# Swapping side chains in a minibinder against a DUF4298 protein

The target was a DUF4298 domain-containing protein from Aerococcus: MPAIERIQEMESHLKEIQSFFEDFDQDLAKFEAIKPQLEALEAYYGSEEWFDDFDAYEAGGMPEDLTYQVLSEDGVYDCLVDKHRIALALLDLARDLLA

The starting design was an 84-residue minibinder: SRRMRRVYFLLSDFFKALQAGDAESAAENLEEIAEALEPDYPELAAEIRRVARIIRTSDDEGEIEDESFDVMRDIIKVMIEEAQ

The two are predicted to dock like this:
């Protein structure tokens, strides 16, 4: 029956979309919660303290059993660019959805 | 790179100035970005300077918003390319 098949297909779409929005709301909340960490990382990267720590790391005085990607040449920059990429994708999607 | 780190924070300051309605500061940040990018991206640098002039001279807030958004996208595309 064509009408029943159409109704079942649309009901399936509705349920999948509702489930996606519920999960997406949770991911948006996680993103909002991590914003203070992003701000702290950005502030550190733009500070004189980052350069001081970078110089100290290059001088070889830091424990070998720790991770220092935050002091690599491009580690923080790459992360902050990922944030920009995600922000642009969200802006583009929002424009499409509200048009 | 140190250049791209500088571009990142100049773009951040541009948006803060634009949101505050400080057209002169917003335009100055764009001009610094253009200067930093010009050696490798001269056509983008020219576009950035064009938008800086629009920000200083236009009475059309819609024009300023549209041009600022478009140039922001192009600057961020360069940041993404340079991150690889």
């Amino acid at each position: 029956m064509p009408a029943i098949e159409r109704i079942q297909e649309m009901e399936s779409h509705l349920k999948e979309i509702q489930s996606f929005f519920e999960d997406f709301d949770q991911d948006l909340a996680k993103f909002e919660a991590i914003k203070p960490q992003l701000e702290a990382l950005e502030a550190y990267y733009g500070s004189e303290e980052w350069f001081d720590d970078f110089d100290a790391y290059e001088a070889g005085g830091m424990p070998e059993d720790l991770t220092y990607q935050v002091l690599s040449e491009d580690g923080v920059y790459d992360c902050l660019v990922d944030k920009h990429r995600i922000a642009l994708a969200l802006l583009d999607l929002a424009r499409d959805l509200l048009a | 790179s140190r250049r791209m780190r500088r571009v990142y924070f100049l773009l951040s300051d541009f948006f803060k100035a634009l949101q505050a309605g400080d057209a002169e500061s917003a335009a100055e940040n764009l001009e610094e970005i253009a200067e930093a990018l010009e050696p490798d991206y001269p056509e983008l640098a020219a576009e950035i300077r064009r938008v800086a002039r629009i920000i200083r001279t236009s009475d059309d807030e819609g024009e300023i918003e549209d041009e600022s958004f478009d140039v922001m996208r192009d600057i961020i595309k360069v940041m993404i390319e340079e991150a690889q």

The site was mostly helical. Binder helix 1 lay against target E42, Y45, G46 and F51, while helix 4 followed target V81, H84, L88 and L91, a largely nonpolar strip bordered by charges. All structures and outcomes here came from computation, not from experiment.

Each variant was built on the running best, initially the starting design. Swaps always name binder residues.

## 1. S1D and F9H

The backbone of loop residue S1 hydrogen-bonded to target D74, and F9 in helix 1 rested against target E42, Y45 and G46. Once S1D and F9H were introduced, the predicted interaction weakened. No reliable pose emerged. Charge repulsion from target D74 or a more polar ring at position 9 could have been responsible.

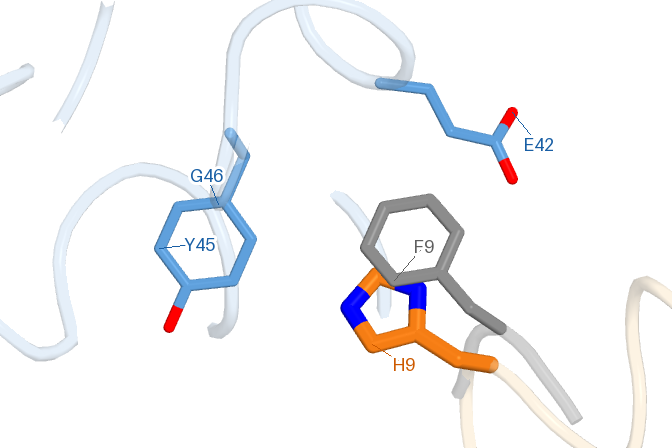
F9H beside target E42, Y45 and G46, with the old side chain gray, the new one orange and target residues blue. Each close-up shows one of several predicted models, with close polar atoms joined by dashes; the description keeps to bonds found in a majority of the models.

## 2. R2Y and F69L

R2 in helix 1 touched target F51, and F69 in helix 4 lay against target L91 and R95. Computationally, the binder carrying R2Y and F69L bound comparably to the running best, which was retained. Y2 still met target F51, while L69 only grazed its partners and binder M79 gained packing against target Y77. The ring at 69 seemed dispensable.

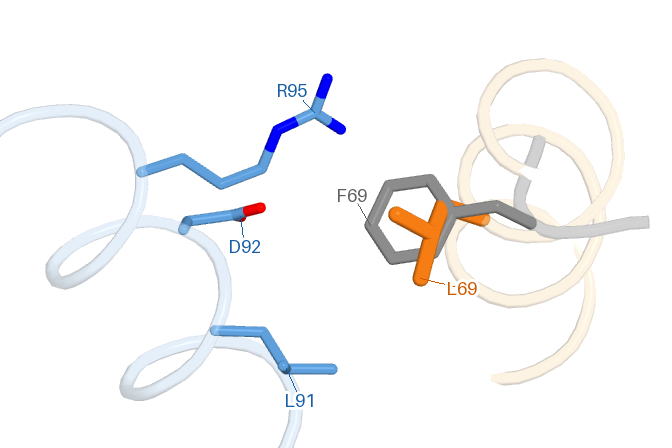
F69L with target L91, D92 and R95.

## 3. R2F, R5S and F69L

Besides positions 2 and 69, this variant changed helix 1's R5, which hydrogen-bonded to the backbone of target Y45 and G46 and leaned on target Y45 and F51. The predicted verdict was worse binding. The pose was uncertain, but serine's inability to match arginine's reach was a plausible cause.

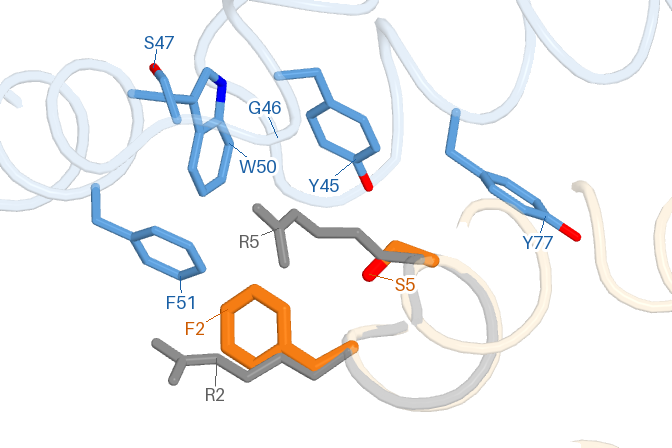
R5S and R2F near target Y45, G46 and F51.

## 4. F69W, R73K and M79V

Along helix 4, F69 met target L91 and R95, R73 formed a salt bridge with target D92, and M79 touched target V81 and made a backbone hydrogen bond to target Y77. For this variant, predicted affinity fell. Without a dependable pose, the effects of a bulkier ring and two shorter side chains could not be separated.

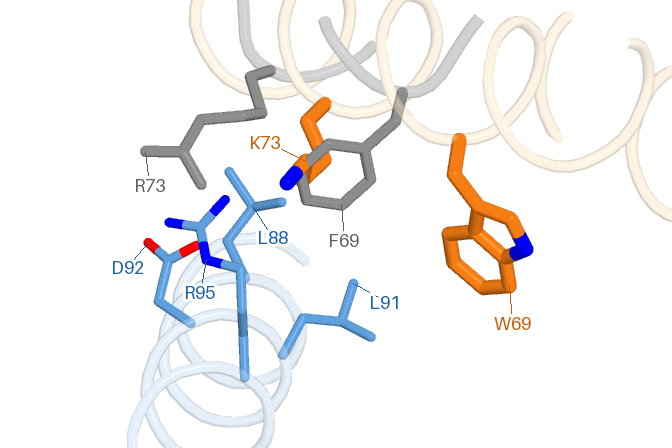
R73K and F69W among target L88, L91, D92 and R95.

## 5. R2L, F9L and I80Y

R2 touched target F51, F9 covered the patch around target Y45, and I80 in helix 4 contacted target V81 and R85. Once all three swaps were introduced, the modelled interaction weakened. The binder could not be placed confidently. Losing a flat ring at 9 or adding bulk at 80 may have spoiled the fit.

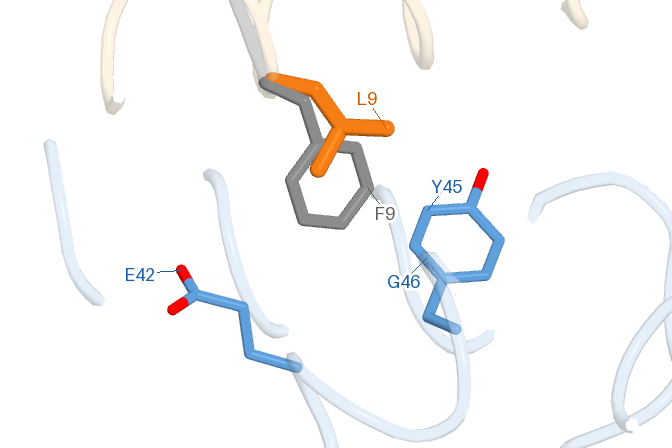
F9L laid onto the earlier design's pose, beside target E42, Y45 and G46.

## 6. M79E

M79 lay against target V81, with a backbone hydrogen bond to target Y77. Computationally, the binder carrying M79E bound more favorably, and it became the running best. E79 kept both contacts and added a hydrogen bond to target H84. Glutamate probably suited the spot because its methylene groups preserved packing while its carboxylate gave the histidine a partner.

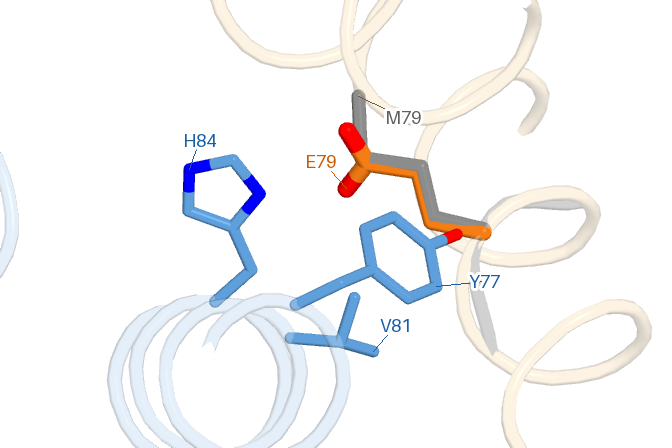
M79E with target Y77, V81 and H84.

## 7. F9A

F9, which covered target E42, Y45 and G46, was trimmed to alanine. The computed verdict was worse binding. A9 made no lasting contact, and binder S1, M4 and R5 lost their respective links to target D74, Y77 and the Y45 backbone. The ring apparently helped seat this whole end of the binder.

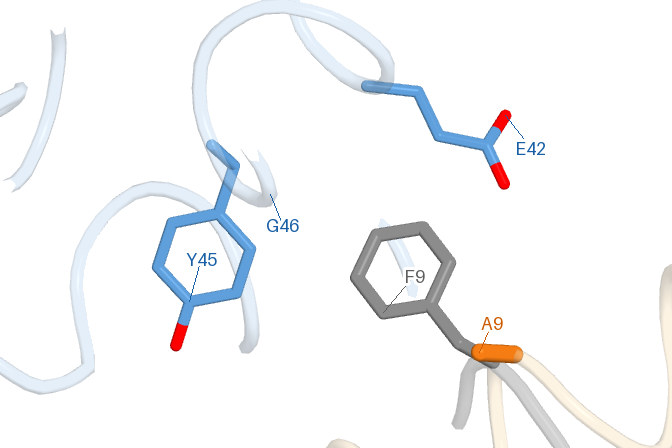
F9A facing target E42, Y45 and G46.

## 8. I80Y and E82D

In helix 4, I80 contacted target V81 and R85, while E82 brushed target Y77. For this variant, expected affinity fell. D82 remained peripheral, Y80 kept only target V81, and binder Q84 lost its backbone bond to target D78. New contacts elsewhere, including a salt bridge from binder D66 to target R95, suggested that the binder had shifted, perhaps to accommodate tyrosine.

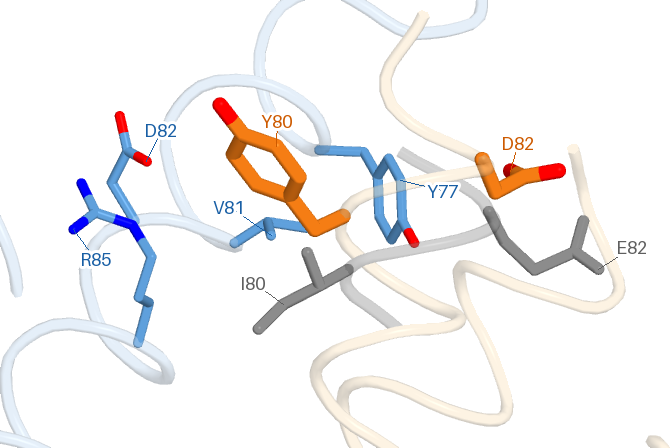
I80Y and E82D near target Y77, V81 and R85.

## 9. I76L

I76 in helix 4 nestled against target H84 and L88. Once I76L was introduced, the predicted interaction weakened sharply. L76 lost target L88, and binder E79, I80 and Q84 lost contacts with target Y77, V81 and D78, respectively. Leucine matches isoleucine in size but branches farther from the backbone, so shape was the likely problem.

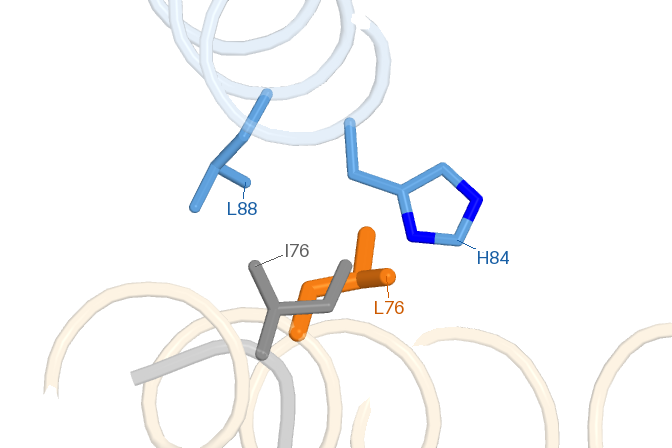
I76L beside target H84 and L88.

## 10. E79R

E79 hydrogen-bonded to target H84 and also engaged target Y77 and V81. Computationally, the binder carrying E79R bound far less favorably than the running best. No trustworthy pose resulted. Long, positive arginine presumably could not replace glutamate as a hydrogen-bond acceptor for the histidine.

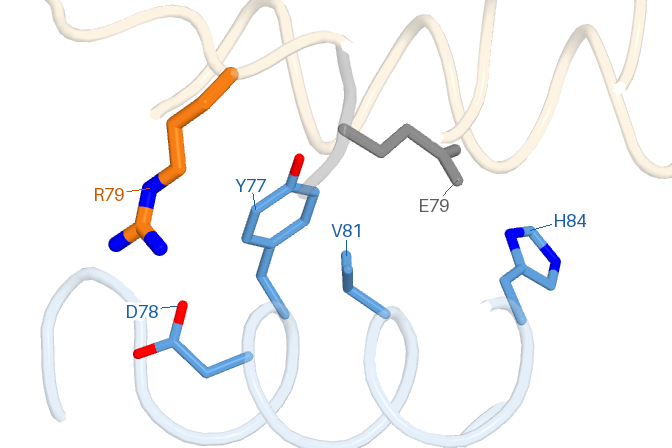
E79R laid onto the earlier design's pose, with target Y77, D78, V81 and H84.

## 11. S12N and Q84H

S12 in helix 1 had no stable partner, and the binder's terminal Q84 made a backbone hydrogen bond to target D78. The predicted verdict was improved binding, and both swaps were carried forward.

N12 hydrogen-bonded to target E42, K83 and H84, while the binder's new histidine made no steady contact. Binder L11 and E79 also settled against target H84, and R5 against target G46. Asparagine's amide, both donor and acceptor, plausibly suited this polar cluster, though neither swap was tested alone.

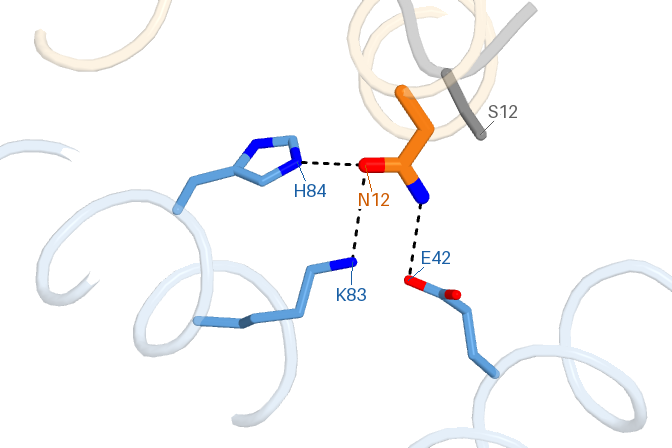
S12N with target E42, K83 and H84.

## 12. R2L and Y8F

R2 by now only skimmed target F51. Y8 in helix 1 hydrogen-bonded to target E42 and K83 and lay against target E42, L80 and H84. For this variant, predicted affinity fell. L2 met target F51 and F8 kept the ring's packing, but the hydroxyl's bonds vanished, as did binder N12's bond to target K83. The thinner polar network was the likelier cause.

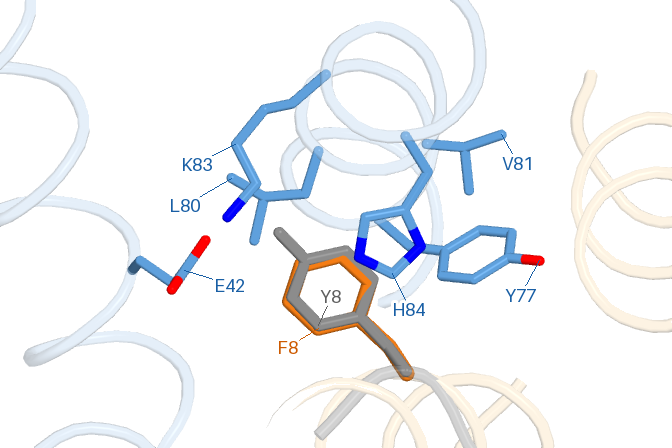
Y8F among target E42, L80, K83 and H84.

## 13. F15W, K16E and I76V

Neither F15 nor K16 in helix 1 touched the target consistently, while I76 met target H84 and L88. Once these swaps were introduced, the modelled interaction strengthened, and all three joined the running best.

W15 reached target L91, E16 stayed unengaged, and V76 kept both partners. Binder M72 gained packing against target L88 as R73 lost it. The larger indole may have extended the nonpolar interface while valine preserved isoleucine's branching, but their contributions were not separated.

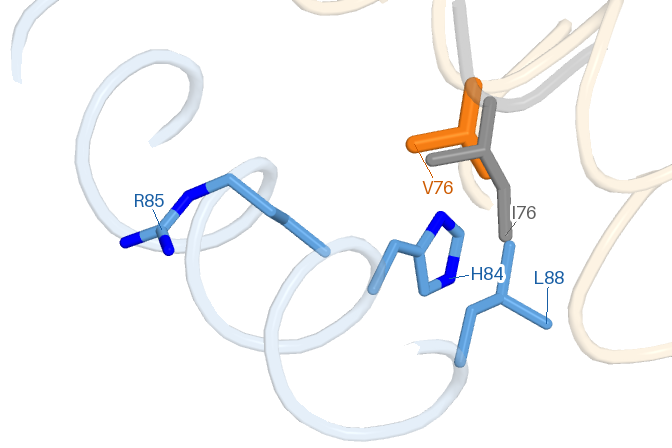
I76V beside target H84, R85 and L88.

## 14. N12Q, F69L and E79P

N12 hydrogen-bonded to target E42 and H84, F69 grazed target L91 and R95, and E79 engaged target Y77, V81 and H84. Computationally, this variant bound far less favorably than the running best. Its pose was unresolved. Proline removed the carboxylate and may have distorted helix 4, while glutamine may have overshot asparagine's partners.

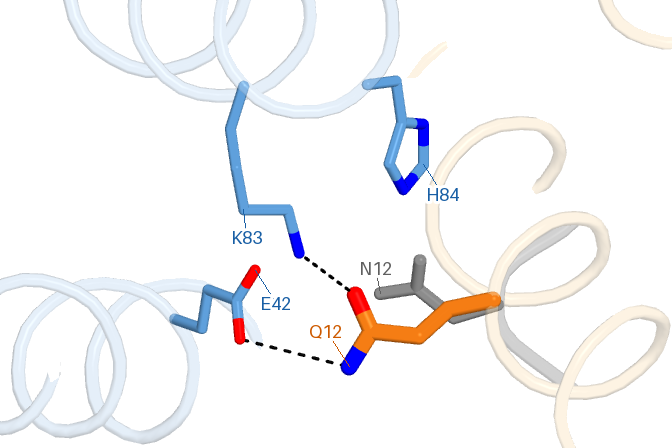
N12Q near target E42, K83 and H84.

## 15. F69L and V76F

F69 lightly brushed target L91 and R95, and V76 sat against target H84 and L88. The predicted verdict was much worse binding. Both positions kept those contacts. Despite some new packing elsewhere, binder R5, W15 and M72 lost their respective links to the target's G46 backbone, L91 and L88. Since F69L had seemed tolerable in variant 2, the bulky ring at 76 probably displaced the binder.

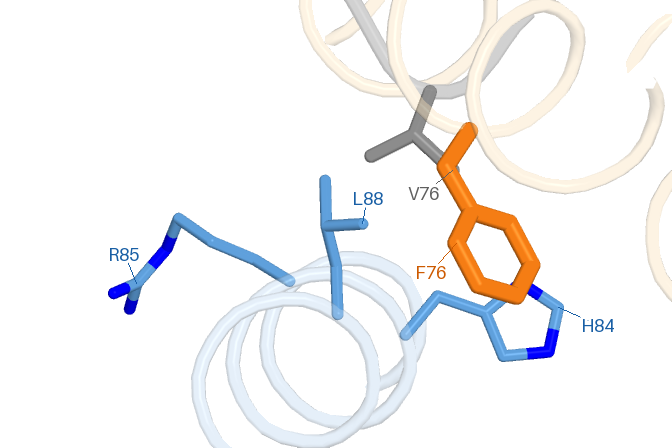
V76F with target H84, R85 and L88.

## 16. R73N, E82R and A83M

In helix 4, R73 paired with target D92, E82 skimmed target Y77, and A83 touched target D78. For this variant, predicted affinity stayed about level, and the swaps were not kept. N73 lost the salt bridge, R82 remained peripheral, and M83 added target V81 as binder I80 lost it. Binder H84 gained a hydrogen bond to target D74. Gains and losses may have cancelled.

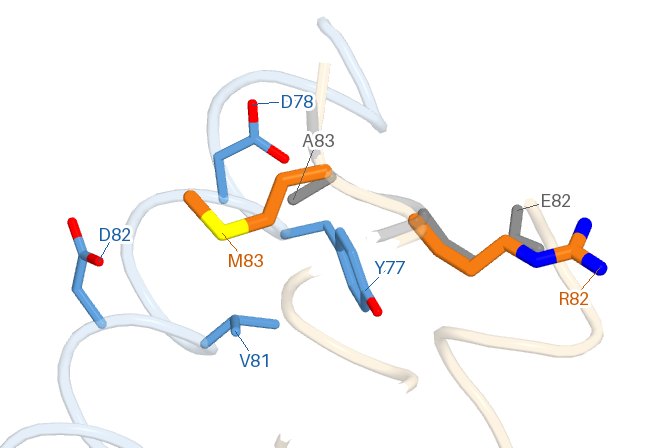
A83M and E82R near target Y77, D78 and V81.

## The overall best and what the predictions favor

Variant 13 was the overall best, with far better predicted binding than the start. It carried S12N, F15W, K16E, I76V, M79E and Q84H: SRRMRRVYFLLNDFWEALQAGDAESAAENLEEIAEALEPDYPELAAEIRRVARIIRTSDDEGEIEDESFDVMRDIVKVEIEEAH

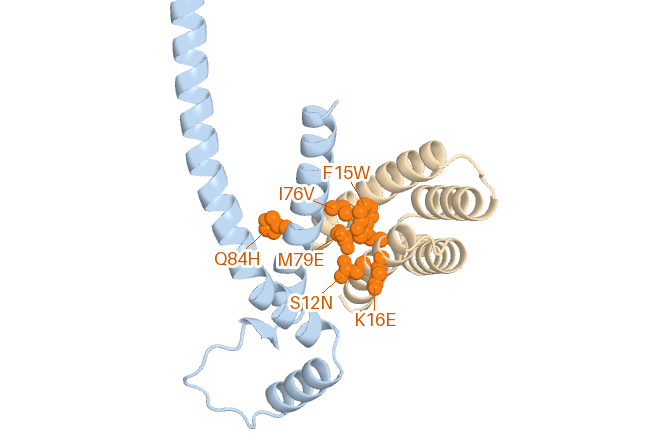
The final complex, with the target pale blue, the binder pale orange and side chains that differ from the start as orange spheres.

The predictions favor a binder that surrounds target H84 with both packing and hydrogen bonds. On binder helix 1, that means tyrosine at 8 and probably asparagine at 12, supported by phenylalanine at 9 and, less certainly, arginine at 5 and tryptophan at 15. On helix 4, they favor isoleucine or valine at 76, both branched close to the backbone, with glutamate at 79 and probably isoleucine at 80. Binder positions 2 and 69 appear more forgiving. The changes to avoid are removing the ring at 9, placing leucine or phenylalanine at 76, reversing the charge at 79 and, most likely, dropping the hydroxyl at 8.